The target was a DUF5666 domain-containing protein from an Acidobacteriota bacterium: MTRLKQLAFTGVLAATLALTSTSPAWSHHSHAMFDHDKEVTITGTVSQYIFRNPHVFLYMDVKNDAGETITYTVEFSNLTNMLKMGFAATTFKAGDKVTVTMHPLNDGRPGGNYIVATTEDGKQLGRL

The starting binder was a 112-residue nanobody: EVQLVESGGGLVQAGGSLRLSCVASGITLSSYDNAWYRQPPGNERDWVATIGSGSTEYADSVKGRFTVSRDNAKNTLYLQMNSLEPEDTATYYCWDPWRNIWGQGTLVTVSS

Predicted complex (target, then binder):
């Protein structure tokens, strides 16, 4: 309770650092690992689709410019949000072609947090 | 090579406690999500708990009884299990979703 009052007075210390508008130290926890200033679009083949709480995961094989196959890990949302956006446990299966736009991982590993997925027949699902 | 190795399982009476460990090698456990799952005998693998950077989530069936934590200096994920019930009998696995890697599991048996 007292911490909520302190949070409501957020940024008062070093408020001259511009209360509210700039503090990177106050990034939302669940998204700190992703670069929210970038969007990356990848196209590849589904290798696995795990439709479970607390986050759905899509694993997909993508060929890089050197012809190497790189497996990307794409984090999605919880089941409730996924169903609201039209995803189901059957939306993807191994071997399906998929295109995903995502916020990439900050550390450069192949992966990110979803924005939109496009099925092989062109249906777009996600944060439209 | 990347490995996750669970330990700490065993036989315990209902109401007892156990602490499971999952030691990672070949990778550094850091601020990324890691999870505990369990597989009851003859059943599918069920989610138990997830730890991410600064947050934890739990399945309803274990909330308030189980605590997930991570020790970065030891590169180890923990599951503290209190007030164990016979329904908690399962093989417990740790999972790194970012590499899609599972450990071999550690068996927990809770007797009535």
């Amino acid at each position: 309770m007292t911490r909520l009052k302190q949070l409501a007075f957020t940024g008062v210390l070093a408020a001259t650092l511009a209360l509210t508008s700039t503090s990177p130290a106050w990034s939302h926890h669940s998204h700190a690992m992703f670069d929210h200033d970038k969007e990356v679009t990848i196209t590849g083949t589904v290798s696995q689709y795990i439709f479970r709480n607390p986050h759905v995961f899509l694993y997909m094989d993508v060929k890089n410019d050197a012809g190497e196959t790189i497996t990307y890990t794409v984090e999605f949302s919880n089941l409730t949000n996924m169903l609201k956006m039209g995803f189901a446990a059957t939306t993807f299966k191994a071997g399906d072609k998929v295109t995903v736009t995502m916020h990439p991982l900050n550390d450069g590993r192949p992966g990110g947090n979803y924005i939109v997925a496009t099925t092989e027949d062109g249906k777009q699902l996600g944060r439209l | 090579e990347v490995q996750l190795v669970e330990s700490g399982g065993g036989l315990v009476q209902a109401g007892g406690s156990l602490r499971l460990s999952c030691v990672a090698s070949g990778i550094t456990l850091s601020s990324y999500d890691n999870a505990w799952y369990r597989q009851p005998p003859g059943n599918e693998r069920d989610w138990v708990a997830t730890i991410g950077s600064g947050s934890t989530e739990y399945a309803d069936s274990v909330k308030g009884r189980f605590t997930v934590s991570r020790d970065n200096a030891k590169n180890t994920l923990y599951l503290q299990m209190n007030s164990l019930e016979p329904e908690d009998t399962a093989t417990y696995y740790c999972w790194d979703p970012w590499r899609n890697i599972w450990g071999q599991g550690t068996l927990v048996t809770v007797s009535s």

All structures and outcomes described here were predicted by a model, and none was measured. Residues are numbered sequentially along each chain, not by an antibody scheme.

The target site combined strands bearing Phe57, Tyr59, Thr73 and acidic Glu75 with loops bearing His29 to Phe34, Arg52 to His55, Leu105, Asp107 and Arg109. The binder's CDR3 placed Pro97 and Trp98 on the strands, while CDR1, CDR2 and the framework met the loops.

## Trial 1: S55Y and N100G

With S55Y in CDR2 and N100G in CDR3, the design ranked far worse than the start. Ser55 had hydrogen-bonded to target His29, while Asn100 had bonded to target Gln48 and rested on Tyr59. Glycine cannot supply such side-chain contacts, but the variant could not be placed reliably, and neither edit was isolated.

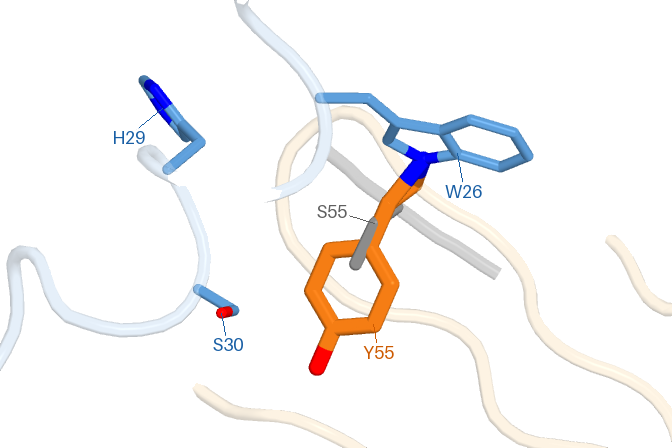
S55Y is shown with the old side chain in gray, the new in orange, and target Trp26, His29 and Ser30 in blue. Each close-up shows one of several predicted models, with close polar atoms joined by dashes; the text goes by what most predictions agree on, which may be fewer bonds.

## Trial 2: E57V and P97I

The predicted effect of E57V in CDR2 with P97I in CDR3 was strongly negative. Glu57 had only grazed target Pro54, whereas Pro97 had lain against target Phe57, its backbone hydrogen-bonded to Tyr59. No dependable complex emerged, possibly because branched isoleucine fitted that space poorly.

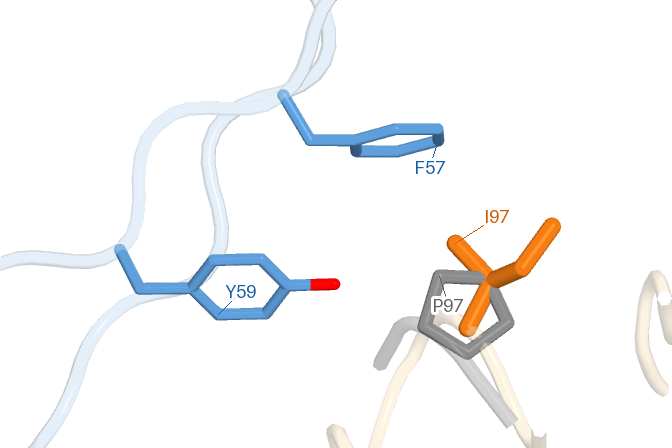
P97I is shown beside target Phe57 and Tyr59.

## Trial 3: D33R

D33R in CDR1 made the design far less likely to bind, by the model. Asp33 had sat near target Glu75, another negative charge, so arginine was chemically plausible there. Yet the binder's placement became uncertain, which the old contacts did not explain.

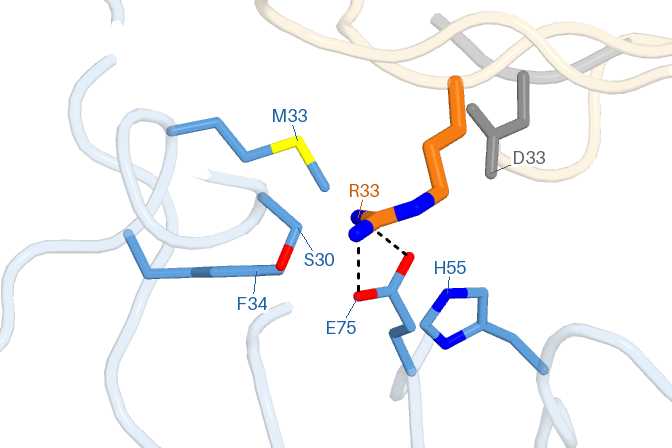
D33R is shown with target Ser30, Met33, His55 and Glu75.

## Trial 4: D33R and R99Y

Combining D33R with R99Y in CDR3 gave a design that ranked better and became the current lead. The binder shifted, and its Arg33 formed a salt bridge with target Glu75, hydrogen-bonded to the target's Ser30 backbone and lay against its Met33 and His55. Binder Tyr32 exchanged a hydrogen bond to target Asp107 for one to Glu75.

Only R99Y separated this design from the previous variant. Since Tyr99 merely brushed target Arg109, the benefit probably came from removing the like charge of Arg99. R99Y was not tested without D33R.

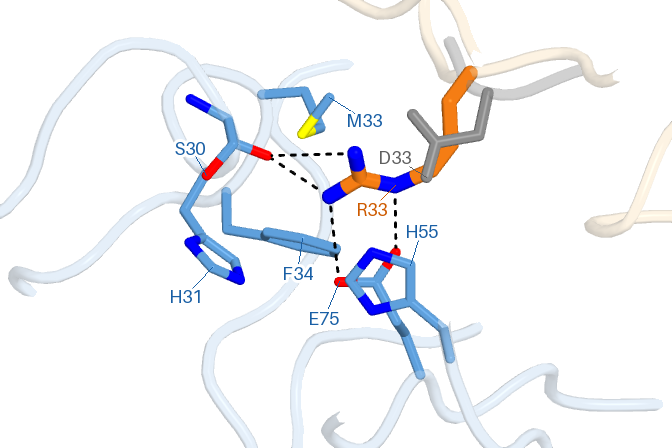
D33R is shown among target Ser30, His31, Met33, His55 and Glu75.

## Trial 5: S53T and Y99H

S53T in CDR2 and Y99H in CDR3 were together expected to hurt greatly. Ser53 had lightly touched target His29, Ala32 and Met33, as Tyr99 had touched target Arg109. Such marginal contacts did not explain why the model no longer settled on a complex.

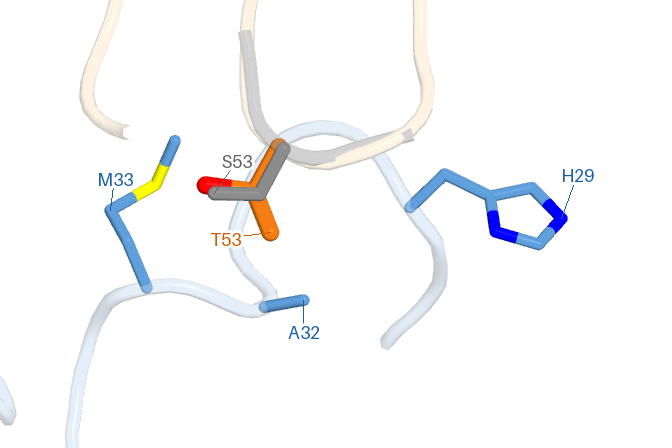
S53T is shown near target His29, Ala32 and Met33, with the variant overlaid on the earlier design's pose.

## Trial 6: Y32L and P97V

The variant carrying Y32L and P97V ranked far below the current lead. Tyr32 had contacted target Met33, Phe34 and Phe57 while bonding to Glu75, and leucine has neither its ring nor its hydroxyl. Valine also replaced the rigid proline beside target Phe57. Either change may have contributed, and no reliable arrangement was found.

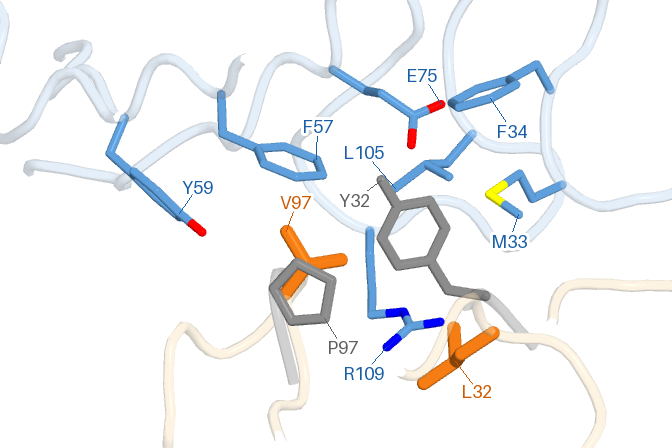
Y32L and P97V are shown with target Met33, Phe34, Phe57, Tyr59 and Glu75.

## Trial 7: Y32D and T50Y

Y32D with T50Y in CDR2 was expected to give a weaker binder. Asp32 formed a salt bridge with target Arg109, and Tyr50 rested on target Pro54 and His55, where threonine had hardly reached. These gains apparently did not repay the loss of Tyr32's hydrophobic contacts and its bond to target Glu75.

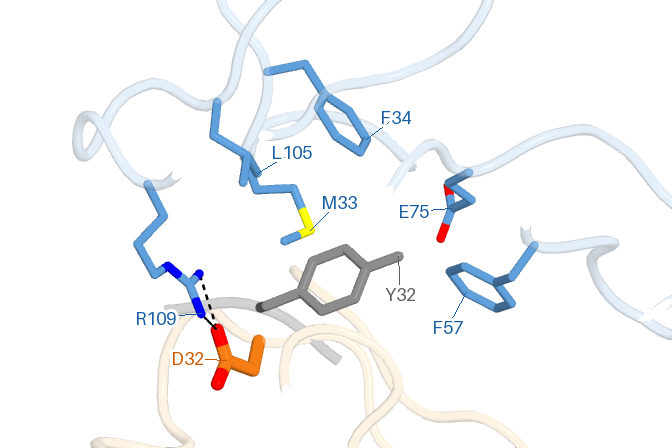
Y32D is shown with target Met33, Phe34, Glu75 and Arg109.

## Trial 8: R33K and G54S

R33K in CDR1 and G54S in CDR2 had a large negative predicted effect. Gly54 had only skimmed target His29, but Arg33 had linked target Glu75 and the Ser30 backbone. Lysine keeps the charge with fewer hydrogen-bonding options, a possible cause, although the variant's geometry was too uncertain to tell.

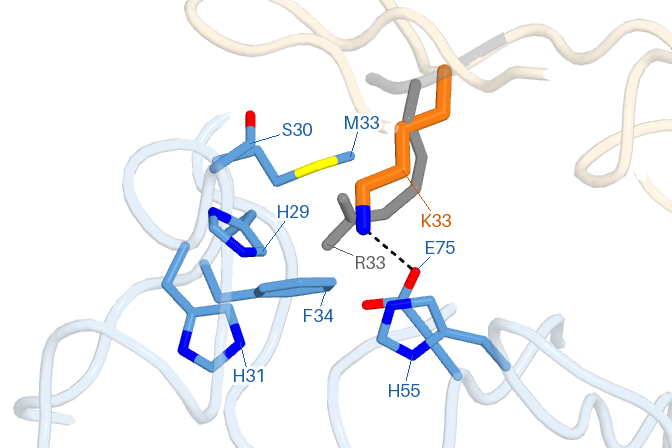
R33K is shown near target His29, Ser30, His55 and Glu75.

## Trial 9: R33Q and P97I

By the model, R33Q with P97I was much less likely to bind. Neutral glutamine could not retain the salt bridge to target Glu75, and isoleucine replaced the proline ring against target Phe57. No trustworthy complex resulted, and the two effects could not be separated.

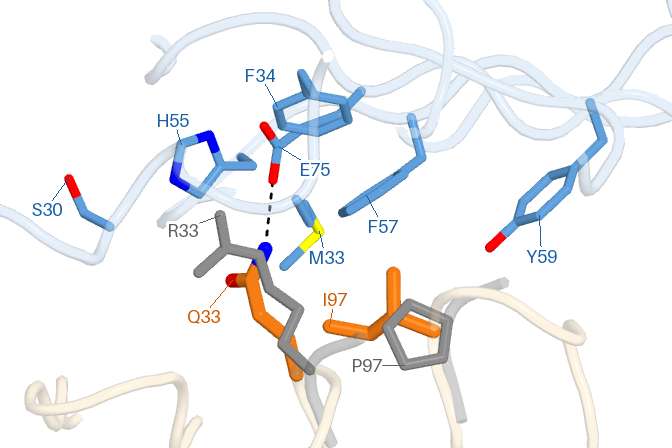
R33Q and P97I are shown with target His55, Phe57, Tyr59 and Glu75.

## Trial 10: R33P and Y99R

The pair R33P and Y99R ranked far worse. Proline removed the charge paired with target Glu75, while arginine restored a positive charge at the position near target Arg109. Both plausibly contributed to the loss of a well-defined complex.

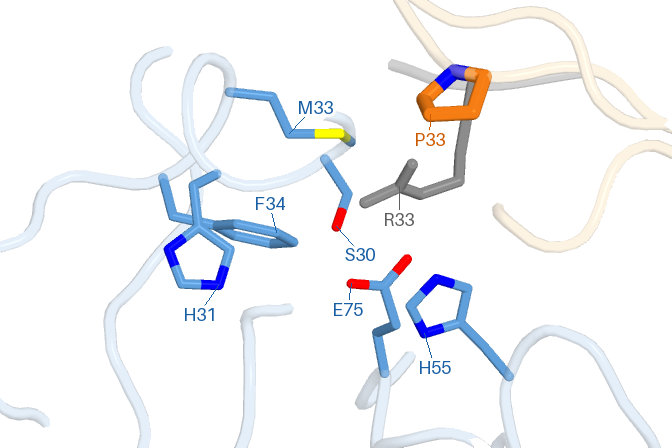
R33P is shown with target Ser30, Met33, His55 and Glu75.

## Trial 11: R33K and Y99L

A much weaker binder was expected from R33K with Y99L. Lys33 kept the salt bridge to target Glu75 and bonded to His55, but lost arginine's contacts with target Ser30 and Met33. Leu99 made no lasting contact, and binder Tyr32 lost its bond to target Glu75. Positive charge alone therefore seemed insufficient, though Y99L may have shared the blame.

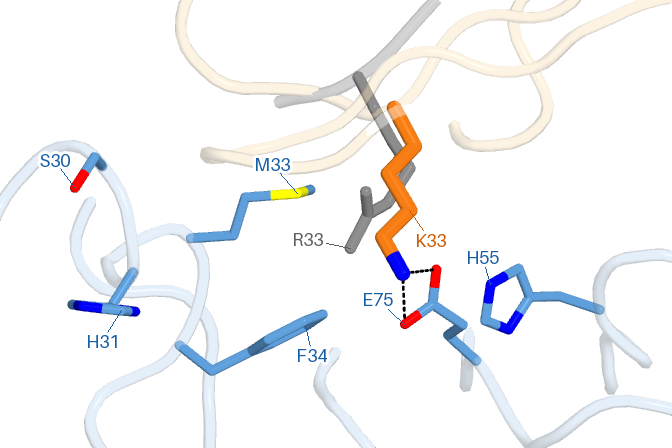
R33K is shown among target Ser30, Met33, His55 and Glu75.

## Trial 12: S30G and S53G

The predicted effect of S30G in CDR1 and S53G in CDR2 was positive, and both were carried into the current lead. Binder position 30 had no persistent target contact before or after. Gly53 kept light contacts with target His29, Ala32 and Met33 and added target Ser30. Glycine may have let the loops settle more easily, but the contacts explained little.

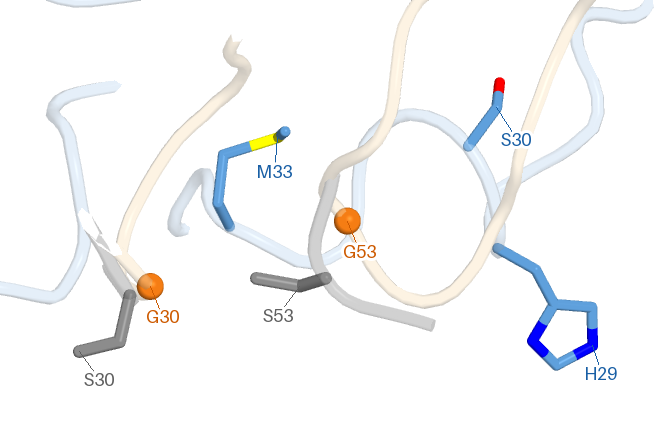
S53G and S30G are shown with target His29, Ser30 and Met33, the old binder overlaid on the new pose.

## Trial 13: S31R and R33S

Two CDR1 edits, S31R and R33S, were expected to hurt severely. Ser31 had hydrogen-bonded to target Asp107 and Arg109, where a long, positive side chain might be crowded or repelled. Serine at binder position 33 could not replace the salt bridge to target Glu75. The variant had no convincing placement.

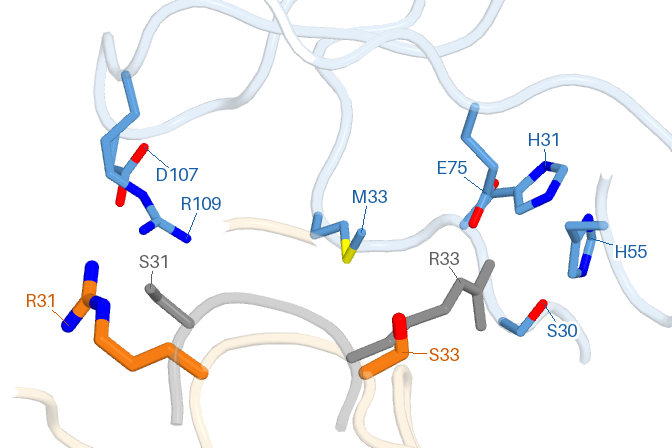
R33S and S31R are shown with target His55, Glu75, Asp107 and Arg109.

## Trial 14: S31K and Y32E

With S31K and Y32E, the design ranked far worse. Ser31's bonds to target Asp107 and Arg109 disappeared, as did Tyr32's contacts with target Phe34, Leu105 and Glu75. Both replacements only grazed the target, and binder Trp98 changed partners. Glutamate was probably ill-suited to a hydrophobic patch beside another acid.

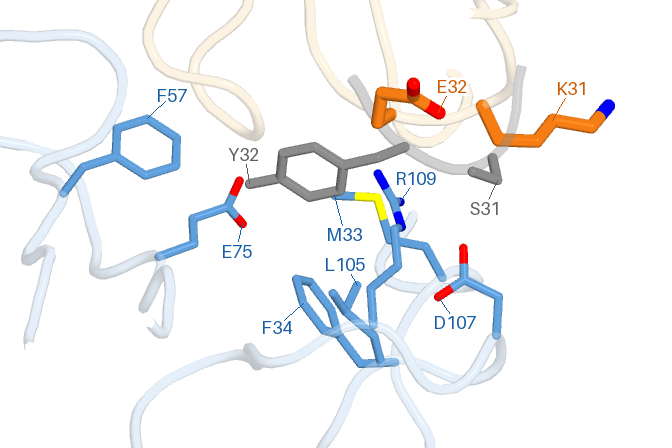
Y32E and S31K are shown with target Met33, Phe34, Glu75, Asp107 and Arg109.

## Trial 15: G54S and P97A

G54S with P97A ranked about the same, so the current lead was retained. Ser54 lost glycine's faint contact with target His29, while Ala97 preserved both the contact with target Phe57 and the backbone bond to Tyr59. Binder Trp98 lost its backbone bond to target Thr73 without evident net cost. Proline thus appeared replaceable by a small residue, and the tolerance of G54S pointed toward R33K as the problem in trial 8.

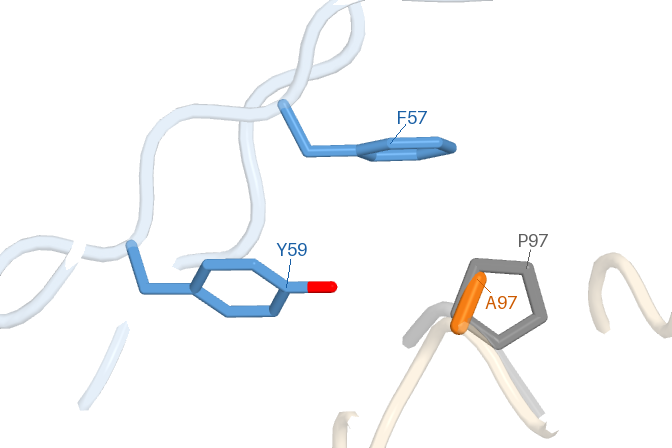
P97A is shown beside target Phe57 and Tyr59.

## Trial 16: Y32S and S55P

Y32S and S55P left the design far less likely to bind, by the model. Neither new residue held a target contact. Serine was presumably too short to reach target Met33, Phe34, Leu105 and Glu75 as tyrosine had, and Pro55 gave up the contact with target Ser30.

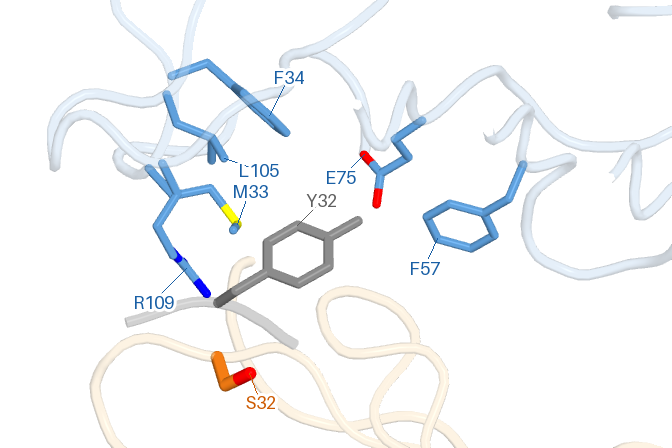
Y32S is shown with target Met33, Phe34, Glu75 and Leu105.

## Trial 17: W98F

W98F in CDR3 was expected to help, and it joined the current lead. Phe98 retained the backbone bond to target Thr73 and contacts with target Thr73, Leu105, Arg109 and Pro110, losing only Gly111. Binder Tyr32 now also pressed against target Glu75. The smaller ring may have allowed the neighbouring groups to fit more closely.

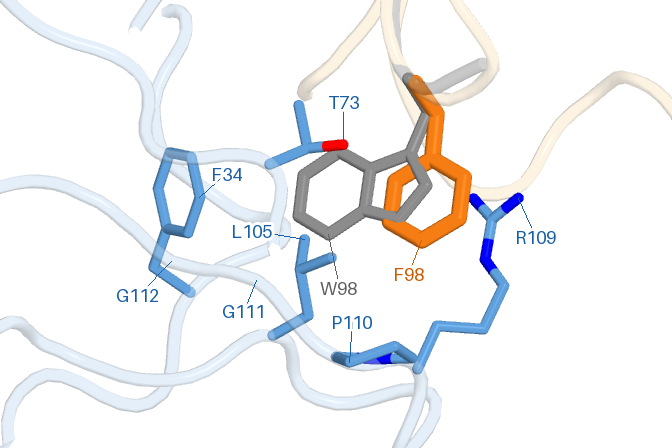
W98F is shown among target Thr73, Leu105, Arg109, Pro110 and Gly111.

## Trial 18: S55Y and P97V

S55Y with P97V had a negative predicted effect. Tyr55 still met target Ser30, and Val97 kept proline's contacts with target Phe57 and Tyr59. However, binder Ser31 lost its bonds to target Asp107 and Arg109, suggesting that added bulk had displaced CDR1.

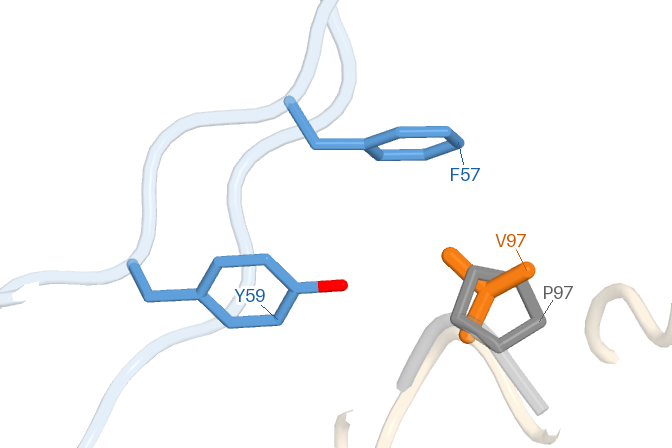
P97V is shown beside target Phe57 and Tyr59.

## The final design

The best design came from trial 17, carried S30G, D33R, S53G, W98F and R99Y, and ranked far better than the start, with a confidently predicted interface: EVQLVESGGGLVQAGGSLRLSCVASGITLGSYRNAWYRQPPGNERDWVATIGGGSTEYADSVKGRFTVSRDNAKNTLYLQMNSLEPEDTATYYCWDPFYNIWGQGTLVTVSS

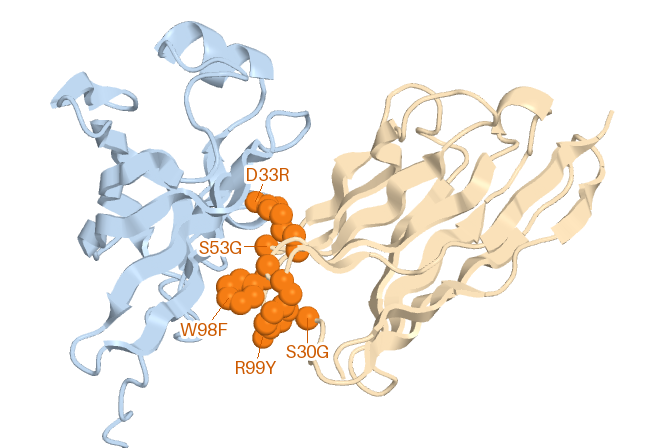
The final complex is shown with the target in pale blue, the binder in pale orange and side chains that differ from the start as orange spheres.

## What the predictions favored

The predictions favored a CDR1 that engaged target Glu75 through both Arg33 and Tyr32. Arginine supplied a salt bridge and a bond to the target backbone, while tyrosine combined a hydrogen bond with a ring against target Met33, Phe34, Phe57 and Leu105. Beside them, small, polar Ser31 bonded to target Asp107 and Arg109.

In CDR3, the model preferred compact proline or alanine at 97, phenylalanine over tryptophan at 98 and, alongside Arg33, tyrosine over arginine at 99. Glycines at binder positions 30 and 53 helped as a pair. Among the unchanged binder residues, Tyr37 met target Arg52, Trp47 met target Pro54, Trp95 met target Phe57 and Asn100 bonded to target Gln48.

The predictions argued against replacing binder Tyr32 or Arg33, even with lysine for the latter, placing positive charge near target Arg109, or enlarging binder positions 55 and 97. Most of those warnings came from paired edits, so the share of each substitution remained uncertain.